The target is a glutathione S-transferase from flowering plants (Mesangiospermae).

Target sequence: MASVKLIGNRPSPFVNRVQIALNLKSVDYDFLEETFGSKSELLLKSNPVHKKIPVLIHNDKSICESLIIVQYIDEVWASSPSILPSDPYDRAIARFWGAYIDDKCFPLLGALRTAQGEQEKLAAVDQLVEMLVLLEEAAVELYDVKLLDEAKTPGLVGWAERGSVRMMQ

Starting binder: DDDDDDDFDFSPSDRLVLKLIAGGFVIALFSGNKDLLKSHFKLLKELIKKIIKSSPDALKKKLQKKAEKTDDKKLKELIKDILS

This is the structural model for those sequences.
Amino acid sequence: MASVKLIGNRPSPFVNRVQIALNLKSVDYDFLEETFGSKSELLLKSNPVHKKIPVLIHNDKSICESLIIVQYIDEVWASSPSILPSDPYDRAIARFWGAYIDDKCFPLLGALRTAQGEQEKLAAVDQLVEMLVLLEEAAVELYDVKLLDEAKTPGLVGWAERGSVRMMQ
Amino acid sequence: DDDDDDDFDFSPSDRLVLKLIAGGFVIALFSGNKDLLKSHFKLLKELIKKIIKSSPDALKKKLQKKAEKTDDKKLKELIKDILS
Repeated sequence: MASVKLIGNRPSPFVNRVQIALNLKSVDYDFLEETFGSKSELLLKSNPVHKKIPVLIHNDKSICESLIIVQYIDEVWASSPSILPSDPYDRAIARFWGAYIDDKCFPLLGALRTAQGEQEKLAAVDQLVEMLVLLEEAAVELYDVKLLDEAKTPGLVGWAERGSVRMMQ
Repeated sequence: DDDDDDDFDFSPSDRLVLKLIAGGFVIALFSGNKDLLKSHFKLLKELIKKIIKSSPDALKKKLQKKAEKTDDKKLKELIKDILS
């Protein structure tokens, strides 16, 4: 029986990213929730360099950084559907767009909360609209998938509400 | 320390959900899972539409003018959908 634990915090988009990866692989895991302002002894032991979540503990070995963890999950549970593309060019392009989201999208979403004036709010919303076009273009480039067409939502809201529930199958 | 030190609860739940969906879109892009791609993108769009719906009319008018002036067909259609 393999041991899989995830040290995290439910509001974190980086922790959520790891949970989605585990769900795609149908991997059961224990969620170990951290509290703001006080890092647990386990977290500090498991990630002594960065002292950050998420941390995946697999058979008592710690893997840190959300996208590194996702790639580890993809390699360990290789018989399940792959997460990253196998083609080196497609892998590089997928990783480029992952970096775009972390480096550009997250700060833009932060700016929405901190924008003080009408001009700042207008600029942020304009950039959000252009971001959606870029994200659609990424899906077209990688997979020839048009996202501006109508699509059924396969229960994403329910997935978010039930977080780890799918993994308790 | 981006995951711990910068990650604190905010009262607007829509913005938190938007961050979660954008973060999950990375996995959708990695995997090429068409259902995941379509569902995450639709939710991103619907949440941005919700934010814009609650915004001042000056913003909506500026977006409408952008849609009228652009040669980018995708941007034009997206803005029209968001303002609908």

Every structure and binding outcome here comes from computation rather than experiment.

## Round 1: Leu20→Tyr

With Leu20→Tyr in place, the binder is predicted to bind the target about as before. In the binder's first helix, Leu20 rests against target Pro13 and Asn16. Tyrosine trades Pro13 for Pro11 and adds a hydrogen bond to Asn16. The exchange appears to be an even one, and the starting design remains the current lead.

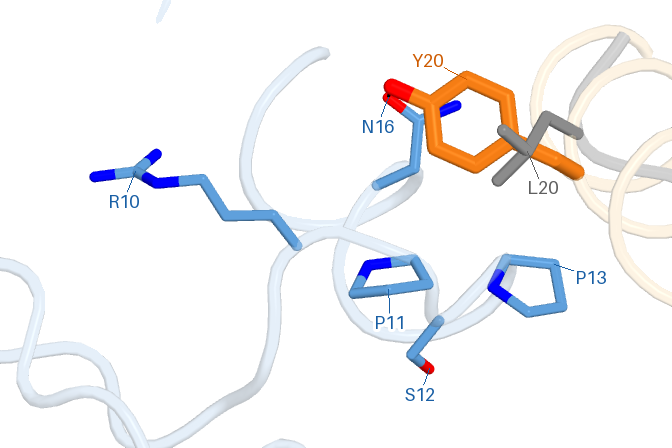
Leu20→Tyr, with the old side chain gray, the new one orange, and target residues including Pro11, Pro13 and Asn16 blue. Dashes in these pictures mark polar contacts in a single prediction; some don't hold up in repeat predictions, and the text doesn't count them.

## Round 2: Asp9→Glu + Ile27→Tyr + Phe41→Pro

If you make Asp9→Glu + Ile27→Tyr + Phe41→Pro, predicted binding drops sharply. Originally, binder Asp9 only grazes target Pro11, while Ile27 sits against target Arg17, Ile20 and Val70, and Phe41 covers target Leu132, Glu136, Leu147 and Leu148.

The variant cannot be placed reliably, so there are no new contacts to read. Proline may disrupt the binder's second helix, and tyrosine may be too large at 27, but neither is tested alone.

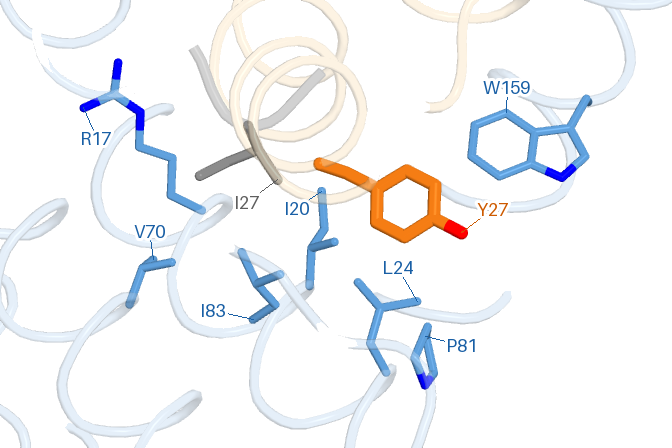
Ile27→Tyr, with target Arg17, Ile20, Val70 and Ile83.

## Round 3: Gly23→Val + Gly24→Asn + Val26→Tyr

Gly23→Val + Gly24→Asn + Val26→Tyr is expected to make the binder much weaker than the current lead. Binder Gly23 has a backbone hydrogen bond to target Arg17, whereas valine touches target Ile20 instead. Asn24 finds no lasting partner. Binder Val26 fits against target Arg17, Gly98 and Ile101, but tyrosine meets target Leu67 and Val70, which binder Phe30 loses as the pose shifts. Three larger residues probably crowd this closely fitting stretch of helix.

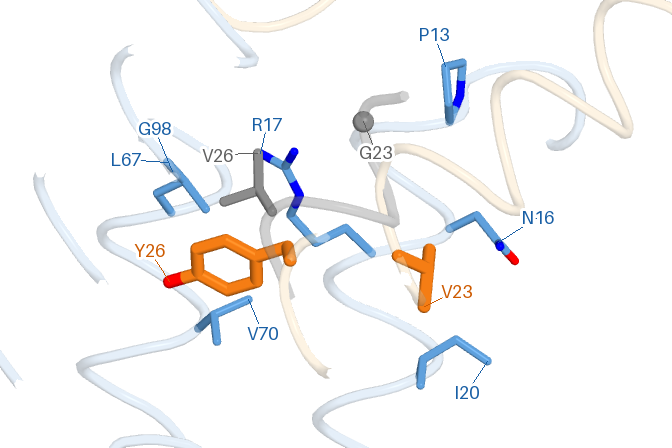
Val26→Tyr and Gly23→Val, with target Arg17, Ile20, Leu67 and Val70.

## Round 4: Leu20→Gln + Leu43→Ile

The Leu20→Gln + Leu43→Ile variant shows essentially no change in computed affinity. Glutamine gives up leucine's packing against target Pro13 and only brushes Asn16. Binder position 43 makes no consistent contact with either side chain. Position 20 looks tolerant, having now accepted both an aromatic ring and an amide. Neither mutation is kept.

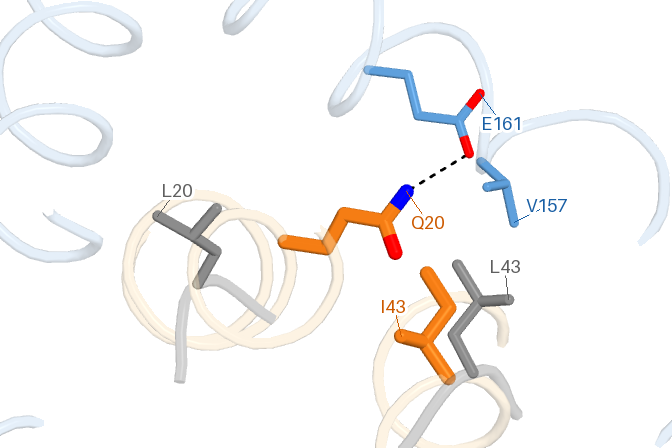
Leu20→Gln + Leu43→Ile, with the old binder overlaid on the new pose and target Val157 and Glu161 shown.

## Round 5: Asp7→Trp

Once Asp7→Trp is introduced, the modelled binder holds the target about as tightly as before. Asp7, in the binder's acidic N-terminal tail, has no regular partner, while tryptophan reaches target Pro13 and Phe106. Other contacts come and go, with binder Leu18 losing target Leu109, for example. Those losses, or the cost of ordering a loose tail, may offset the new packing, and the current lead stays.

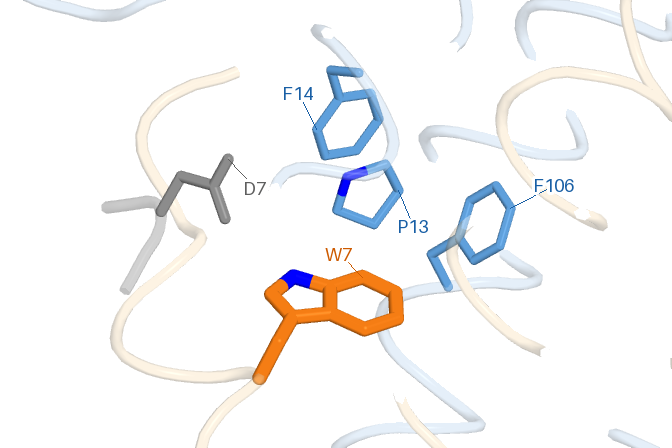
Asp7→Trp near target Pro13, Phe14 and Phe106, with the old binder overlaid on the new pose.

## Round 6: Leu37→Tyr

If you make Leu37→Tyr, predicted binding goes down. Leu37, in the binder's second helix, leans on target Tyr143. Tyrosine keeps that contact, adds target Ala139 and hydrogen-bonds to the backbone of target Leu135, so the local contacts don't explain the loss. One possibility is that burying a hydroxyl costs more than its hydrogen bond repays.

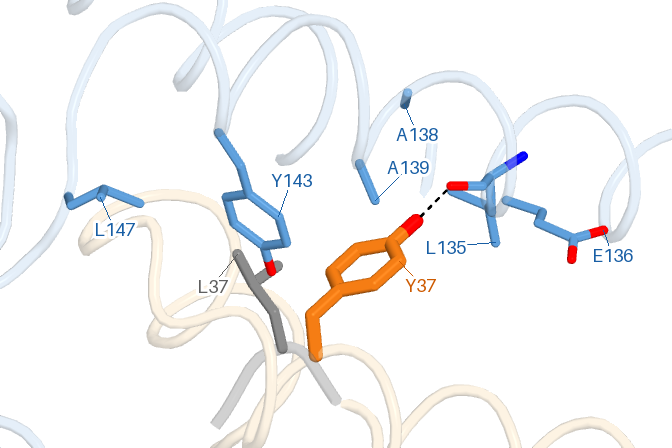
Leu37→Tyr, with target Leu135, Ala139 and Tyr143.

## Round 7: Asp4→Val + Val17→Ile + Leu43→Ile

Asp4→Val + Val17→Ile + Leu43→Ile is predicted to leave the binder weaker than the current lead. In the tail, Asp4 forms a salt bridge with target Lys39. Valine replaces it with packing against target Lys39 and Ile53 and a backbone hydrogen bond to Gly37. Binder positions 17 and 43 stay off the interface. The lost charge pair is a plausible cause, though the isoleucines could also affect the binder's own fold.

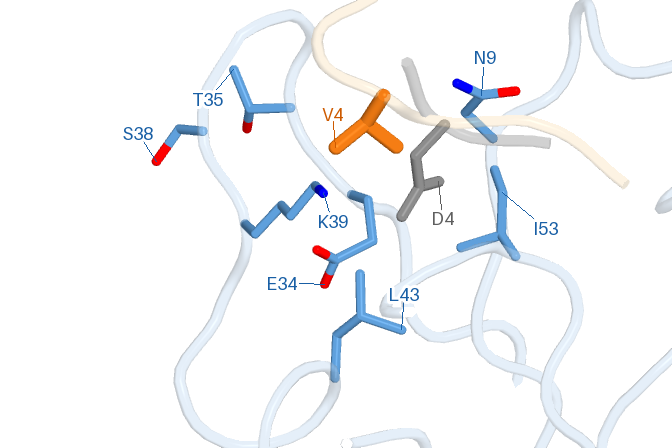
Asp4→Val, with target Ser38, Lys39 and Ile53.

## Round 8: Leu63→Ile + Asp72→Lys + Lys74→Trp

For Leu63→Ile + Asp72→Lys + Lys74→Trp, the computed result is a loss in affinity. Binder Ile63 keeps target Val125 and adds Leu122, and Lys72 removes a negative charge near target Glu137. In the binder's fourth helix, however, Lys74 had a salt bridge to target Glu136, and tryptophan instead lies against target Val133, Thr153 and Trp159. Losing that bridge may outweigh the rest. The starting design is still the current lead.

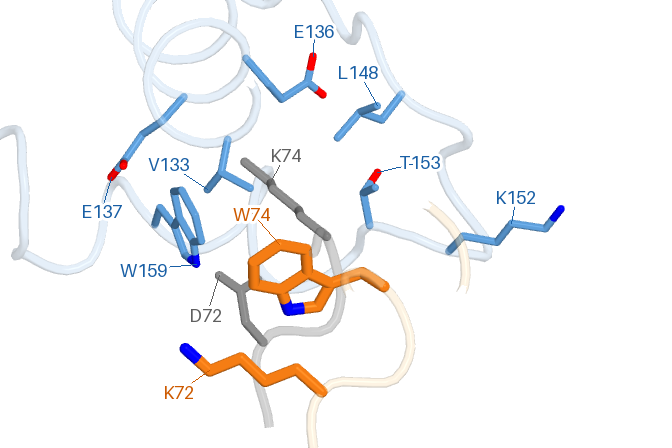
Lys74→Trp and Asp72→Lys, with target Val133, Glu136, Glu137 and Trp159.

## Round 9: Lys19→Glu

With Lys19→Glu in place, the binder is predicted to bind more tightly. Lys19, in its first helix, lies against target Leu109, while glutamate contacts target Pro13 and Phe106. The pose shifts and the tail finds new partners: binder Asp7 forms a salt bridge with target Lys121, and Phe8 settles against target Leu112 and Lys121.

Glu19 makes no salt bridge itself, so the benefit may come through this repositioning. The variant becomes the current lead.

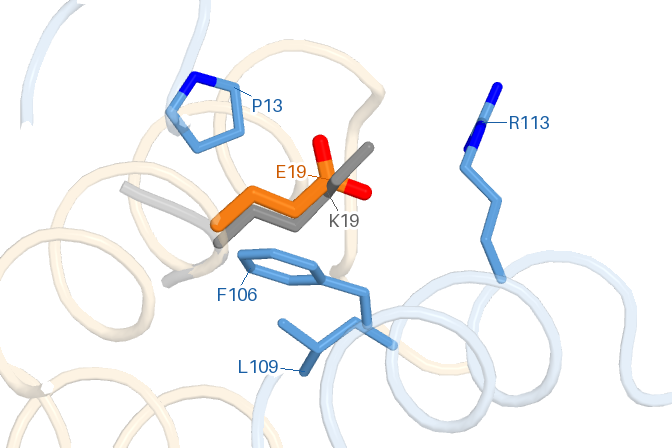
Lys19→Glu, with target Pro13, Phe106, Leu109 and Arg113.

## Round 10: Phe25→Met + Leu78→Ile

If you make Phe25→Met + Leu78→Ile, modelled binding stays about level. Binder Phe25 touches target Leu135 and Leu147, whereas methionine turns to Ile101. At binder position 78, isoleucine keeps target Leu132 and exchanges Val129 for Val133 and Leu148. Hydrophobic contact seems simply to be redistributed, and neither mutation carries forward.

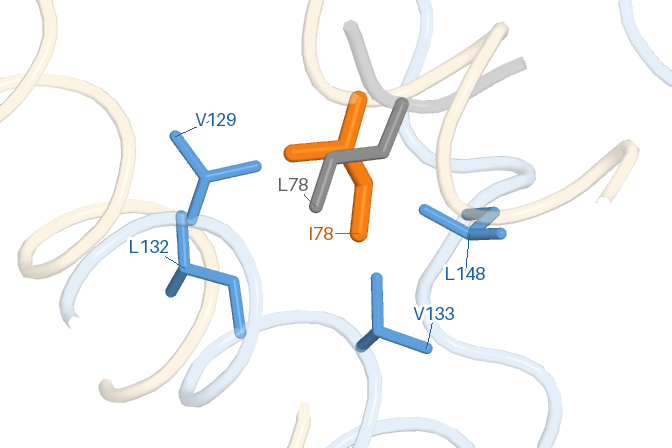
Leu78→Ile, with target Val129, Leu132, Val133 and Leu148.

## Round 11: Ala22→Leu + Phe30→Trp + Ser31→Thr

Ala22→Leu + Phe30→Trp + Ser31→Thr is expected to make the binder stronger than the current lead. Binder Ala22 hardly reaches target Ile101 and Phe106, but leucine packs against both and against Cys105. Trp30 retains phenylalanine's contacts with target Leu67, Val70, Ile83, Leu84, Ala94 and Arg95, adds Gln71, and hydrogen-bonds to the Ala94 backbone. Binder Thr31 preserves serine's backbone pairing with target Ile83.

Leucine probably fills spare hydrophobic space, and tryptophan brings a ring NH that phenylalanine lacks. Their separate contributions are unknown, and all three mutations join the current lead.

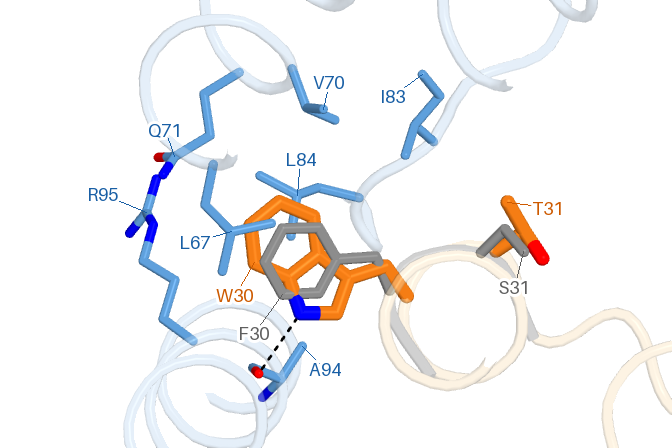
Phe30→Trp and Ser31→Thr, with target Leu67, Gln71, Ile83 and Ala94.

## Round 12: Leu29→Pro + Lys74→Leu

The Leu29→Pro + Lys74→Leu variant shows a large loss in computed affinity. Binder Leu29 nestles among target Trp97, Ala138, Ala139 and Leu142. Proline loses all of these, holding only target Tyr143, and probably distorts the helix next to binder Trp30. Leu74 still touches target Glu136 but cannot form lysine's salt bridge. The pose also shifts, and the tail lets go of target Lys121. Either mutation could contribute.

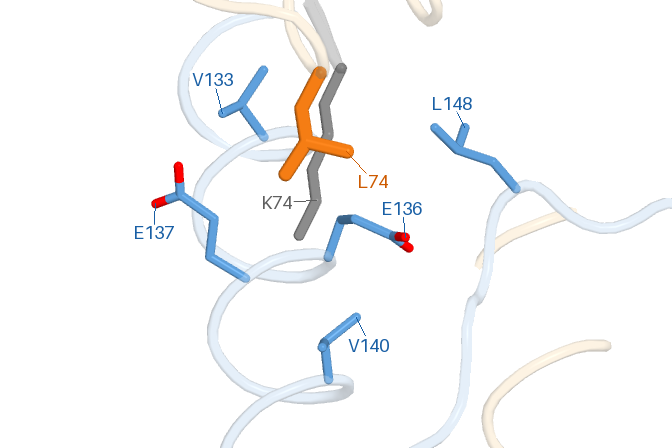
Lys74→Leu, with target Val133, Glu136 and Glu137.

## Round 13: Pro12→Trp + Leu20→Glu + Leu78→Met

Once Pro12→Trp + Leu20→Glu + Leu78→Met is introduced, the binder is predicted to bind much as before. Trp12 only skims target Arg113, where proline packed, and Glu20 loosens the contact with target Pro13 and Asn16. Met78 keeps leucine's partners and adds target Val133. The bridge from binder Lys74 to target Glu136 also disappears, which suggests that its loss alone does not explain rounds 8 and 12. The current lead is unchanged.

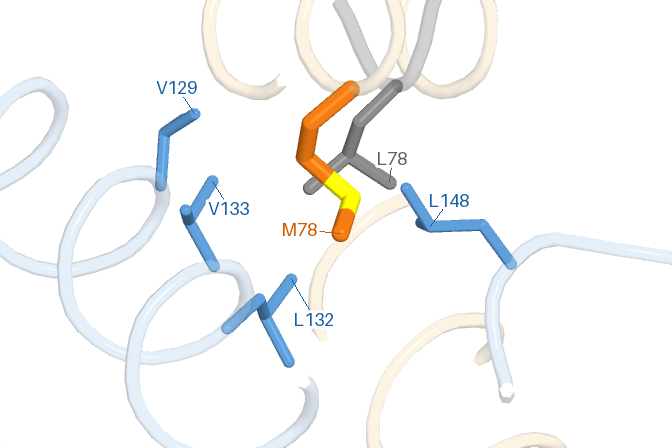
Leu78→Met, with target Val129, Leu132, Val133 and Leu148.

## Round 14: Glu19→Tyr + Gly32→Ile + Phe41→Tyr

If you make Glu19→Tyr + Gly32→Ile + Phe41→Tyr, predicted binding falls steeply. Binder Tyr19 keeps target Pro13 and Phe106 and adds Leu109 and a hydrogen bond to the Gly110 backbone. Ile32 reaches target Pro85, Leu142 and Lys146, where glycine only grazed Tyr143. Tyr41 hydrogen-bonds to the backbone of target Leu132 but loses Leu135, Leu147 and Leu148.

Meanwhile, the tail loses contacts with target Leu112, Arg113 and Lys121. Removing Glu19 may undo its earlier benefit, or the loop after the binder's first helix may need glycine's flexibility.

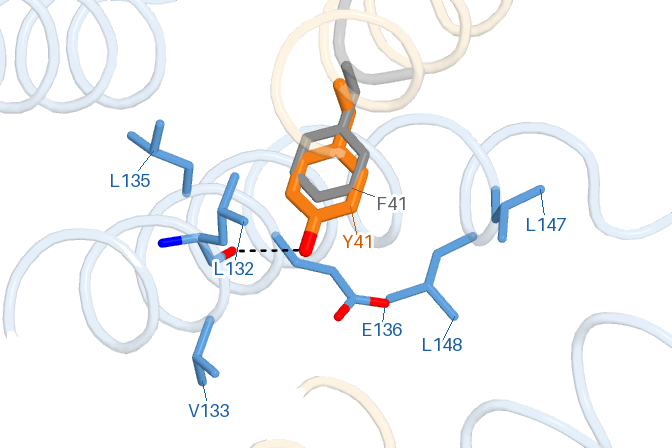
Phe41→Tyr, with target Leu132, Glu136, Leu147 and Leu148.

## Round 15: Lys38→Arg

Lys38→Arg is expected to leave the binder about as strong as the current lead. Lys38, in the second helix, lies along target Val145 and Leu147, while arginine contacts Leu147 and Glu150. Both side chains are long and positively charged, so they plausibly do the same job. Lysine stays.

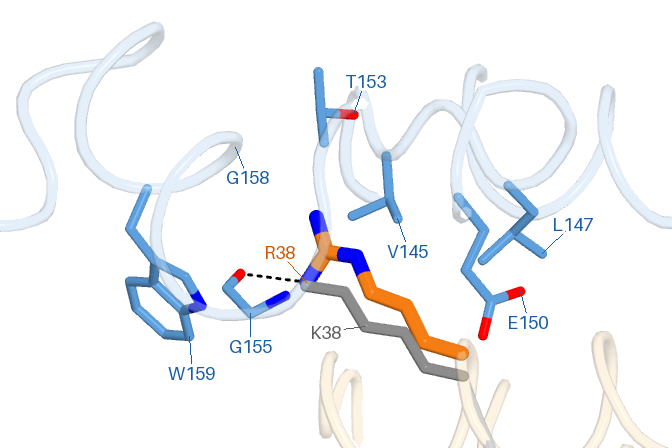
Lys38→Arg, with target Val145, Leu147 and Glu150.

## Round 16: Ile48→Val + Leu59→Ile

For Ile48→Val + Leu59→Ile, the computed result is a gain in affinity. Binder Val48 keeps the contacts with target Leu128 and Leu132 despite being smaller. In the binder's third helix, Leu59 touches target Lys121 and Leu122, and isoleucine extends this to Glu118 and Val125. Binder Phe10 and Arg15 also pick up target Leu109, although Lys66 loses its salt bridge to target Glu130.

Together, these modest changes of shape may let the helices sit more snugly. Both enter the current lead.

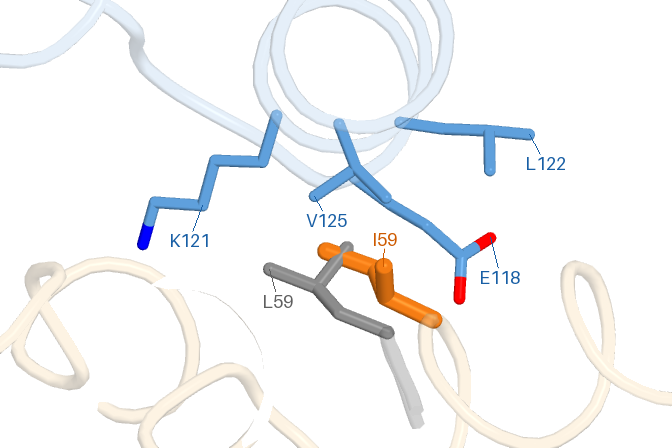
Leu59→Ile, with target Glu118, Lys121, Leu122 and Val125.

## Round 17: Phe41→Tyr

With Phe41→Tyr alone, the binder is predicted to bind about as before. Tyrosine keeps phenylalanine's contacts with target Leu132, Glu136, Leu147 and Leu148, adding Leu135 and a hydrogen bond to the Leu132 backbone. That bond may only repay the cost of taking the hydroxyl out of water, and the mutation is not kept. The result points toward Glu19→Tyr or Gly32→Ile as the trouble in round 14, although the background differs slightly.

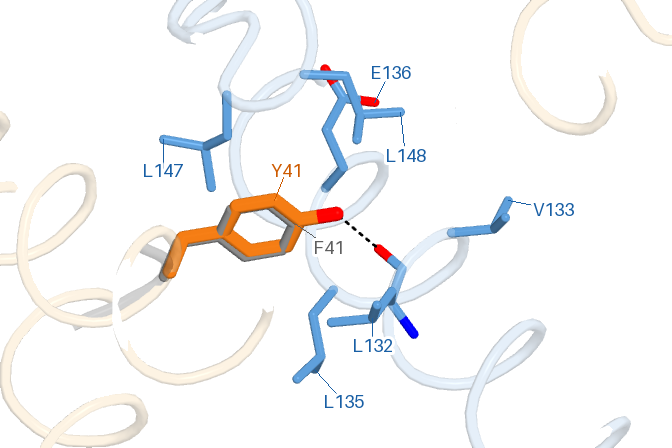
Phe41→Tyr, with target Leu132, Leu135, Leu147 and Leu148.

## The best design

The best design comes from round 16 and carries Lys19→Glu + Ala22→Leu + Phe30→Trp + Ser31→Thr + Ile48→Val + Leu59→Ile. It is predicted to bind far better than the starting design, with a confidently modelled interface.

Final sequence: DDDDDDDFDFSPSDRLVLELILGGFVIALWTGNKDLLKSHFKLLKELVKKIIKSSPDAIKKKLQKKAEKTDDKKLKELIKDILS

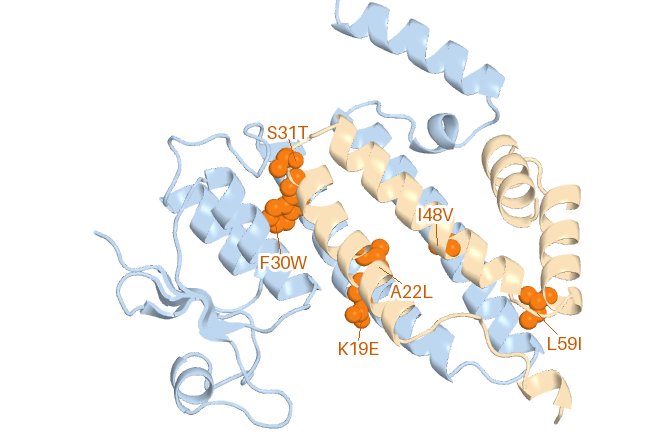
The whole final complex, with the target pale blue, the binder pale orange and the side chains that differ from the start as orange spheres.

## What this target wants

The predictions favor a first helix with a closely fitted hydrophobic face. Binder Leu22 meets target Ile101, Cys105 and Phe106, Val26 and Ile27 sit by target Arg17, and Leu29 covers target Trp97 and Leu142. Binder Trp30 occupies the site around target Leu67, Ile83 and Ala94, with Thr31 pairing to the target backbone beside it. Glutamate is favored at binder position 19, apparently helping Asp7 and Phe8 reach target Lys121.

On the binder's other helices, the predictions favor phenylalanine or tyrosine at 41, leucine over tyrosine at 37, and the pair Val48 and Ile59 along the target's Glu118 to Leu132 stretch. Binder position 20 tolerates varied chemistry, 25 and 78 accept other hydrophobic residues, and 38 takes lysine or arginine.

The models argue against proline in the contact helices, added bulk at binder positions 23, 24, 26, 27 and 32, and hydrophobic replacements for binder Asp4 or Lys74, though each warning comes from combined mutations. Above all, they favor side chains that fit the available space while preserving neighboring contacts, since an extra hydrogen bond alone repeatedly fails to improve predicted binding.